# Reading the interface between a minibinder and HxsD

The binder covers a surface of HxsD, a His-Xaa-Ser system protein from Rhizobium, made up of several strands, an exposed loop and one side of a helix. It is a 77-residue minibinder with three helices.

Target sequence: MNKTTETEIRFDHSFLIQSLVMPLAAGTYRLTVDEERIEELSFAAYRILAAHLEIPSIETPSLKRQHLQVTRAEIDAALLKDQQAARSPAGEDHPSRERSSS

Starting binder: SLFLFLSRRARQEVMEQLLPEMREAVRRGADSPPARELRIFIEHYEAQDGELPFESAEEFEEAVRRLRELIRIVRAQ

Computed backbone of the complex, before any changes:
């Protein structure tokens, strides 16, 4: 049984994902996570099939949007790095918490 | 309860404490349906680098409760 979750993730600074050569701009991005229930278990648990970051950011008008395949781990790492950059005196915004939509 | 408000990292730490118990039970136990269920969970947990698949505290607590019950059953075989 498959499930897709969409969330919005905010980066306050430019950030780099996986092997991209150029950083992505600050902004709010849509993250889509596809999950599959592990049917052999007697309780609800899911494995992650894929995660995709929609680029460019939601604020950026674009004729063409790409879905960049990412891992949850690299998104979490990028958010942590963004939060550390926000420790400077100008950083009032905390990294956005993931918001689910289903 | 304190577990209901724990961060994602704290939930992973609970699973990391439970993991050796699961592995020991599977290693010692006969090939049985509860042992197979534990083995399947361990395989998925490790394949995901310990990323927790739970969407809520209630799902997490139920999973922990069920995993502990499976360990108990396998140890009793």
């Amino acid at each position: 049984m498959n499930k897709t979750t969409e969330t919005e993730i905010r980066f306050d600074h430019s950030f780099l994902i996986q092997s991209l050569v150029m950083p992505l701009a600050a902004g709010t991005y849509r993250l889509t996570v596809d999950e599959e229930r592990i049917e052999e278990l007697s309780f609800a648990a899911y494995r992650i099939l894929a995660a995709h970051l929609e680029i460019p950011s939601i604020e950026t008008p674009s004729l063409k949007r790409q879905h960049l395949q990412v891992t949850r781990a690299e998104i979490d790492a990028a958010l942590l790095k963004d939060q550390q950059a926000a420790r400077s005196p100008a950083g009032e915004d905390h990294p956005s918490r993931e918001r689910s939509s289903s | 309860s304190l577990f209901l408000f724990l961060s994602r990292r704290a939930r992973q730490e609970v699973m990391e404490q439970l993991l050796p118990e699961m592995r020991e039970a599977v290693r010692r136990g006969a090939d049985s349906p509860p042992a197979r269920e534990l083995r399947i969970f361990i395989e998925h947990y490790e394949a995901q680098d310990g990323e927790l698949p739970f969407e809520s505290a209630e799902e997490f607590e139920e999973a922990v409760r069920r995993l502990r019950e499976l360990i108990r059953i396998v140890r009793a075989q």

Every structure here is computed, and every verdict on binding comes from a prediction about the interface, with nothing measured. Each variant is made from, and compared with, the best design so far, called the template. Substitutions are always in the binder.

1. Which way does E37→D shift affinity? E37, in the binder's second helix, rests against target L41 and S42 and hydrogen-bonds to the side chain and backbone of S42. Upward, the prediction says, and this variant becomes the template. D37 keeps that bonding and touches target F43 as the pose shifts, while binder H44 gains a hydrogen bond to target R47. The shorter acid probably seats the helix better against the loop.

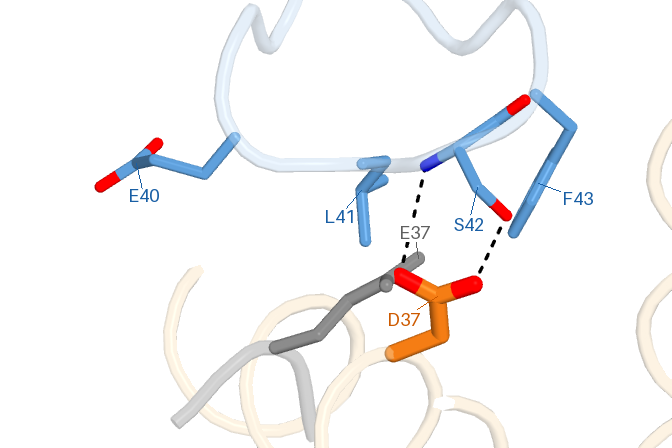
E37→D beside target L41, S42 and F43, with the old side chain gray, the new one orange and target residues blue. The close-ups each come from a single predicted structure, whose polar contacts are dashed; the discussion ignores those that don't recur across predictions.

2. Would D37→E together with P53→S raise or lower binding? D37 holds target S42, while P53, in the loop after the binder's second helix, only grazes target Y46. Neither: predicted binding is about the same, so the template stays. E37 still bonds to S42, and S53 hydrogen-bonds to target E35 and, backbone to backbone, to Y46. These new bonds may offset the longer acid.

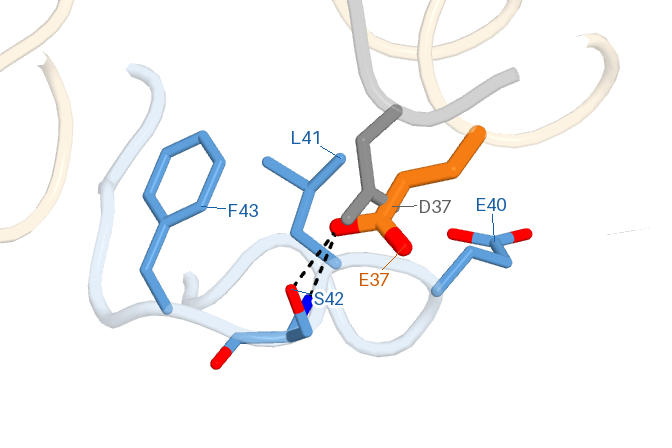
D37→E near target L41, S42 and F43.

3. Is E55→G a downgrade? E55, in the same binder loop, lies against target T5 and V33, forms a salt bridge with R72 and makes a backbone hydrogen bond to E35. Yes, a large predicted downgrade. The model no longer finds a convincing complex. Glycine removes both charge and packing surface, and probably loosens the loop.

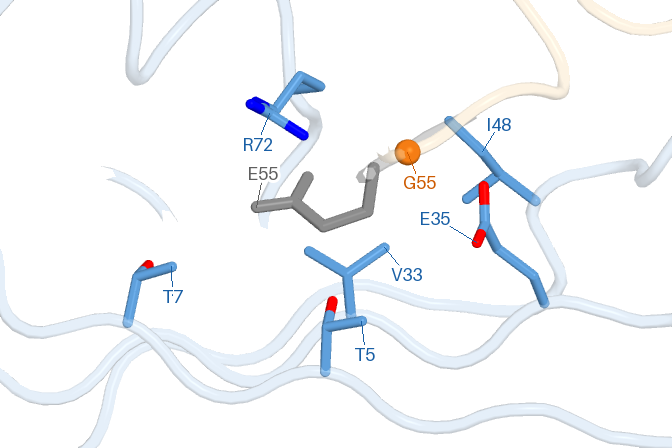
E55→G with target T5, V33, E35 and R72.

4. Does H44→Y make the association less stable? H44, on the second helix, touches target I38 and hydrogen-bonds to R47. No, modelled stability is about the same, and the template keeps histidine. Y44 contacts both residues but hydrogen-bonds to target E40 instead, apparently an even trade.

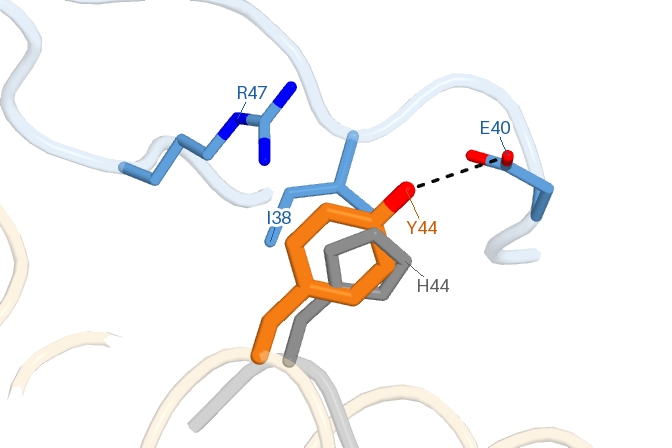
H44→Y among target I38, E40 and R47.

5. In which direction does P53→S alone move affinity? The proline makes only glancing contact with target Y46. Sharply downward, in the prediction. S53 again bonds to target E35 and Y46, but the pose shifts, and binder D37 loses target L41 and the S42 backbone. Serine was tolerated alongside E37, so its effect seems to depend on whether both sites can be satisfied at once.

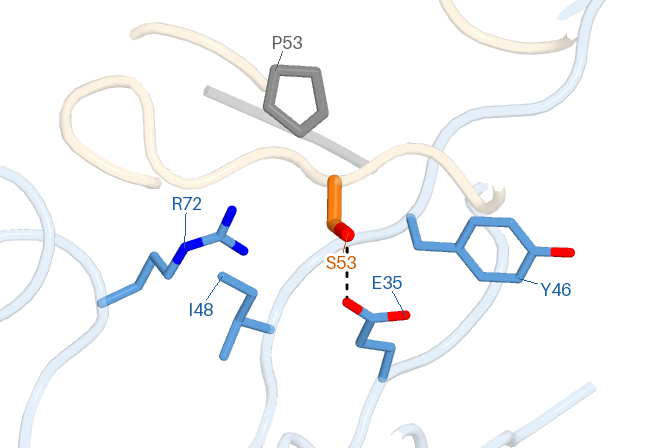
P53→S beside target E35 and Y46.

6. Should E55→M raise or lower binding? The glutamate pairs with target R72 and leans on T5 and V33. It is predicted to lower it greatly, leaving no reliable bound arrangement. Methionine offers a long side chain for packing yet fails as glycine did, which suggests that the charge matters.

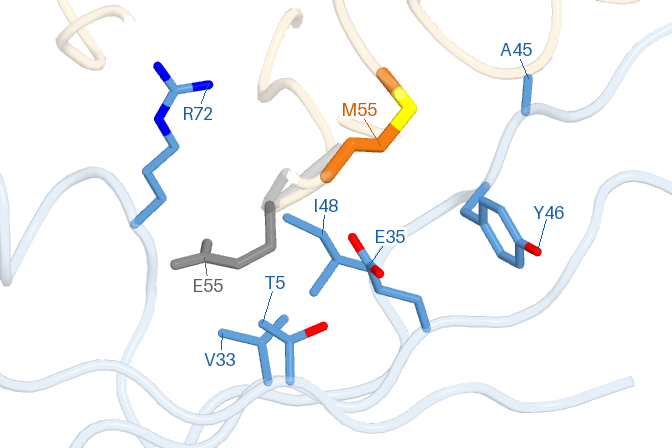
E55→M with target T5, V33 and R72.

7. Is D37→W a step down from the template? The aspartate sits against target L41 and F43 while bonding to S42. Yes, a steep one by the prediction, and the binder cannot be placed with confidence. Tryptophan is probably too bulky here, and it cannot accept hydrogen bonds as a carboxylate does.

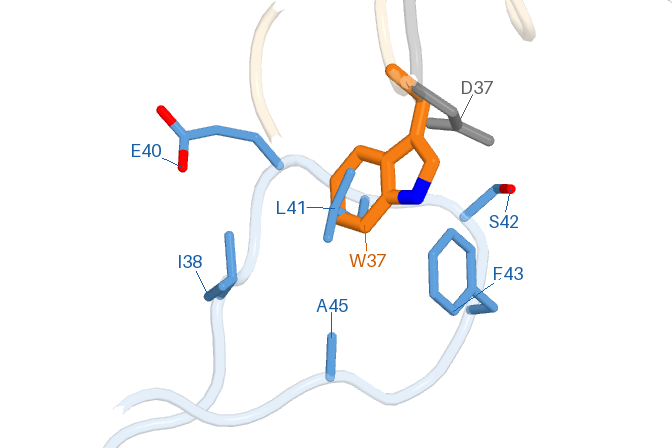
D37→W laid onto the earlier design's pose, near target L41, S42 and F43.

8. Does combining D37→E with H44→Y destabilize the complex? D37 bonds to target S42, and H44 to target R47. Yes, the computed association is less stable. E37 retains S42 in a shifted pose, while Y44 touches target I38 and R47 with no hydrogen bond. Tyrosine alone was neutral and glutamate already trailed aspartate, so E37 is the likelier cause.

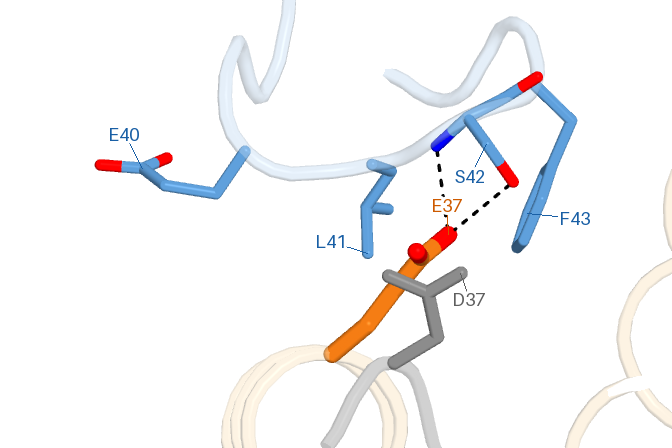
D37→E beside target L41, S42 and F43.

9. Which way does D37→N send affinity? D37 presents its carboxylate to S42 in the target loop. Far downward, the model predicts, with no trustworthy docking. Asparagine is almost the same size but neutral, with a hydrogen-bond donor replacing an acceptor oxygen. Shape alone appears insufficient.

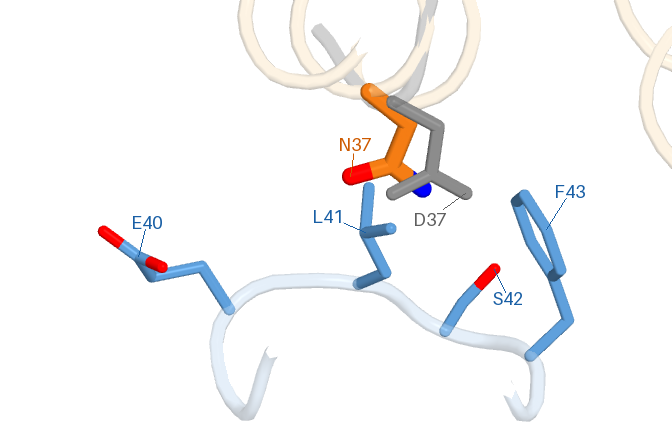
D37→N laid onto the earlier design's pose, near target L41, S42 and F43.

10. Would R8→P strengthen or weaken binding? R8, in the binder's first helix, forms a salt bridge with target D76 and lies against R72 despite their like charge. Weaken it severely, by the prediction, which yields no dependable complex. Proline removes the salt bridge and probably distorts the helix too.

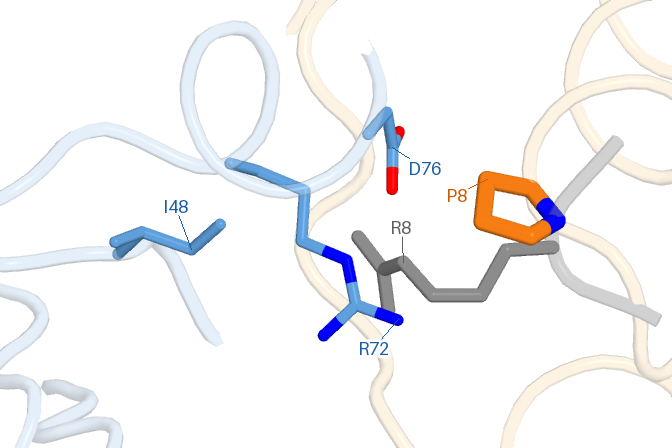
R8→P facing target R72 and D76.

11. Does L67→F count as a downgrade? L67, in the third helix, nestles against target F43. Yes, predicted binding falls. F67 still meets F43, but binder Q48 loses target R47 and binder E55 loses its backbone bond to target E35. The larger ring may disturb the fit elsewhere.

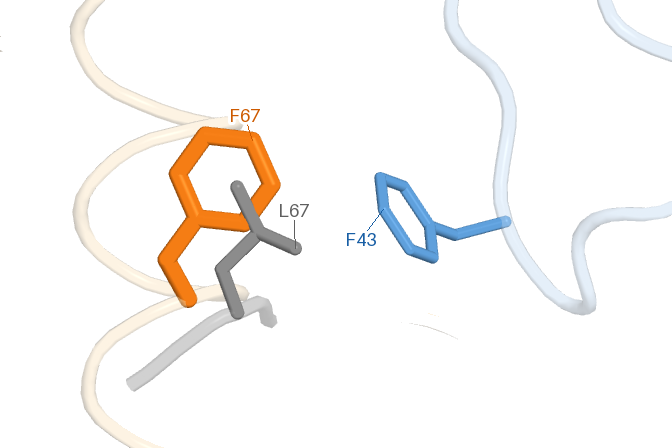
L67→F against target F43.

12. Does R9→H make the association less stable? R9, on the first helix, just brushes target L80. No, computed stability is about the same, and the template is unchanged. H9 makes no lasting contact with the target, so this edge position seems to contribute little.

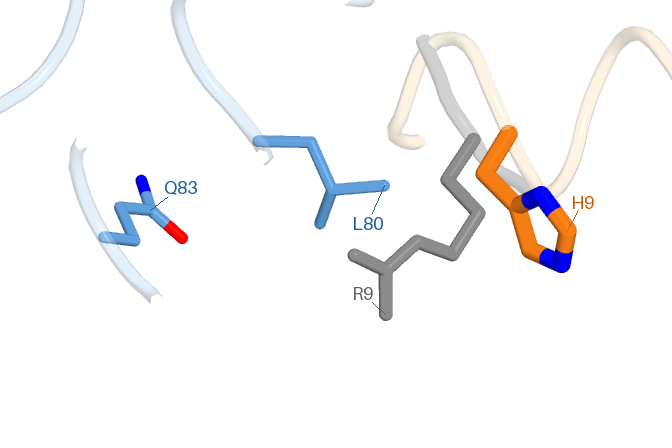
R9→H near target L80 and Q83.

13. Where does E51→D take affinity? E51, in the binder loop, lightly touches R72 and A73 on the target helix. A long way down, in the prediction, with no well-defined binding mode. Such faint contacts do not explain so large a loss, though aspartate may be too short or may favor a different loop shape.

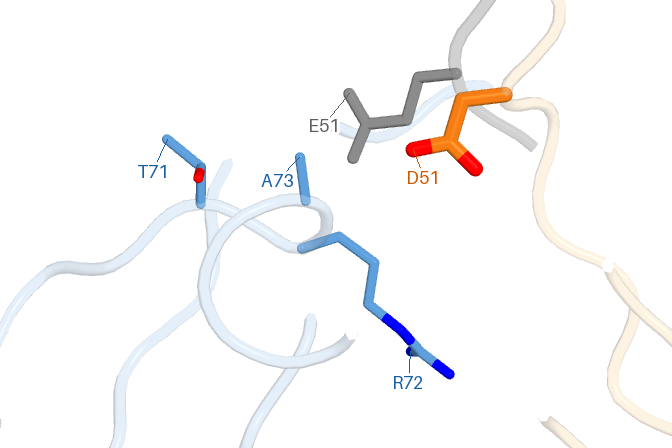
E51→D beside target T71, R72 and A73.

14. Would R8→E raise or lower binding? The arginine pairs with target D76 and sits close to R72. Lower it drastically, the model expects, and no credible complex emerges. Glutamate suits a helix and might have paired with R72, but it would repel D76. With the proline result, this points to the D76 salt bridge as important.

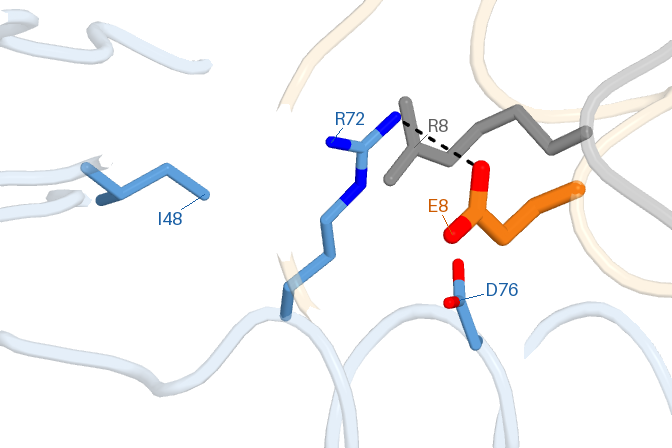
R8→E facing target R72 and D76.

15. Is L52→F a downgrade? L52, in the binder loop, only skims target I48. No, it is a predicted upgrade and becomes the template. F52 itself merely grazes target I48 and R72, but binder F41 gains contact with target F43 and A45, and binder E51 settles against target R72. Some contacts are lost, including those of binder F54 with target A45 and Y46. The benefit is probably indirect, perhaps through a reshaped loop.

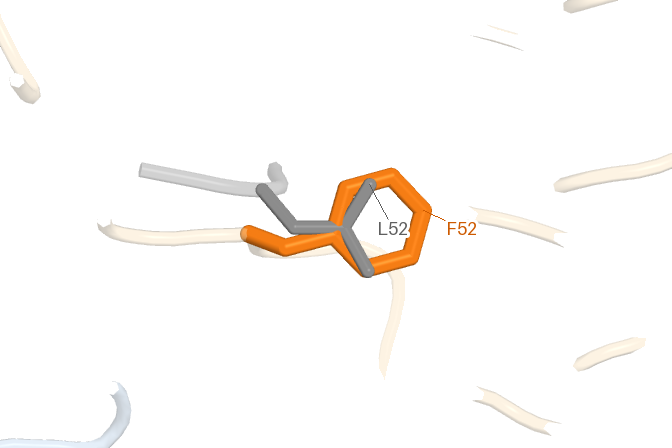
L52→F, with no target residue close enough to be drawn.

16. With F52 in place, does D37→E destabilize the association? D37 here touches target L41 and bonds to S42. Yes, the modelled association is much less stable. E37 keeps those bonds, but the pose shifts: binder E55 leaves target T5 and V33 and approaches the like-charged E35. One extra methylene apparently displaces a distant part of the interface.

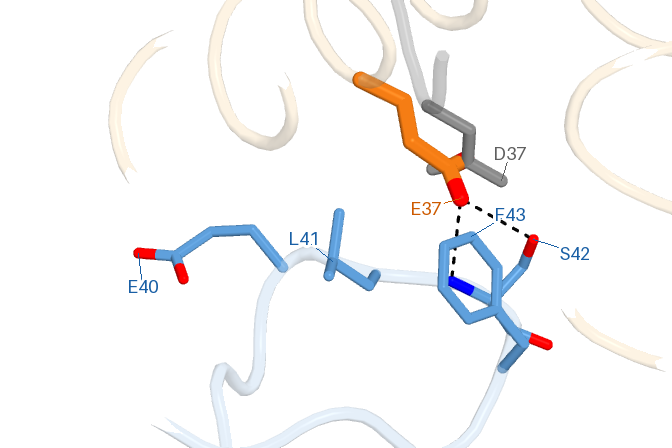
D37→E next to target L41, S42 and F43.

17. Which way do E51→Q and L70→G together move affinity? E51 now contacts target I48, R72 and A73, bonding to the backbone of R72 and A73, while L70, in the third helix, touches target F43. Upward, by the prediction, and both carry into the template. Q51 keeps I48 and the R72 backbone bond, G70 has no stable target contact, and binder E59 gains target Y46. Shedding charge near target D76 or easing crowding at F43 could help, but neither substitution is tested alone.

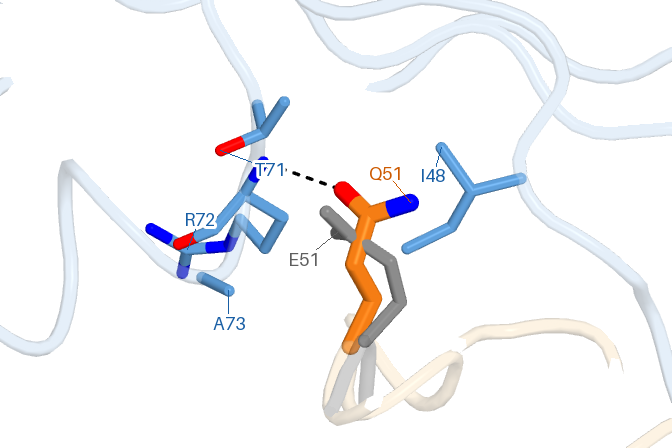
E51→Q with target I48, R72 and A73.

18. Would H44→F with Q51→E raise or lower binding? H44 hydrogen-bonds to target R47 and touches I38, while Q51 meets target I48 and the R72 backbone. Lower it, the model predicts, so the template stands. F44 touches target I38, Y46 and R47 without the hydrogen bond, and E51 regains target A73 but leaves I48. Either change could be responsible.

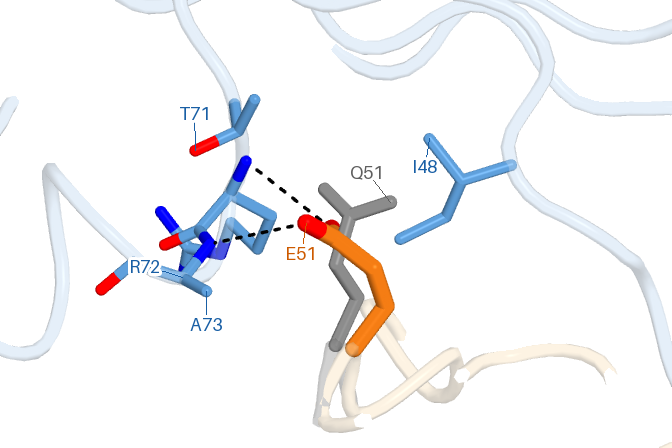
Q51→E with target I48, R72 and A73.

The best design overall is variant 17, which carries E37→D, E51→Q, L52→F and L70→G. Its modelled interface is confident, and it is predicted to bind far better than the starting design.

Final binder: SLFLFLSRRARQEVMEQLLPEMREAVRRGADSPPARDLRIFIEHYEAQDGQFPFESAEEFEEAVRRLREGIRIVRAQ

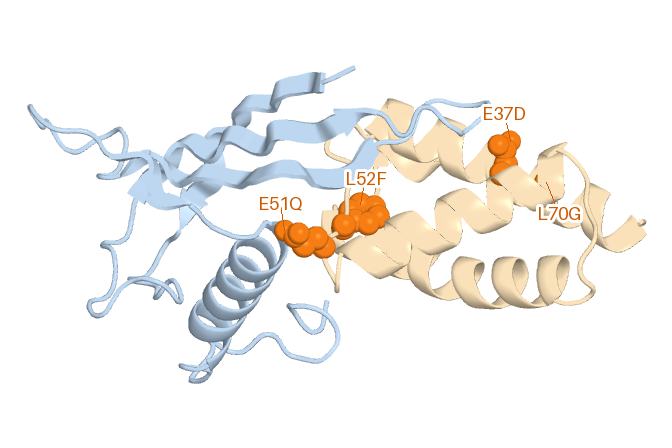
The final complex, with the target pale blue, the binder pale orange and side chains that differ from the start as orange spheres.

The predictions favor a binder with well-placed charges. Position 37 wants a short acid against target S42, position 55 a glutamate to pair with target R72, and position 8 an arginine to pair with target D76. Between these anchors, binder I40, F41, A63 and L67 cover the target loop around L41 and F43, with leucine preferred to phenylalanine at 67. Position 44 accepts histidine or tyrosine, rings that can hydrogen-bond, and position 9 appears tolerant.

In the binder loop, the predictions favor phenylalanine at 52, proline at 53 when 37 is aspartate, and glutamine at 51, though only as tested with glycine at 70. They argue against a longer, bulkier or neutral residue at 37, loss of charge at 8 or 55, and aspartate at 51, even though that position can look only lightly engaged.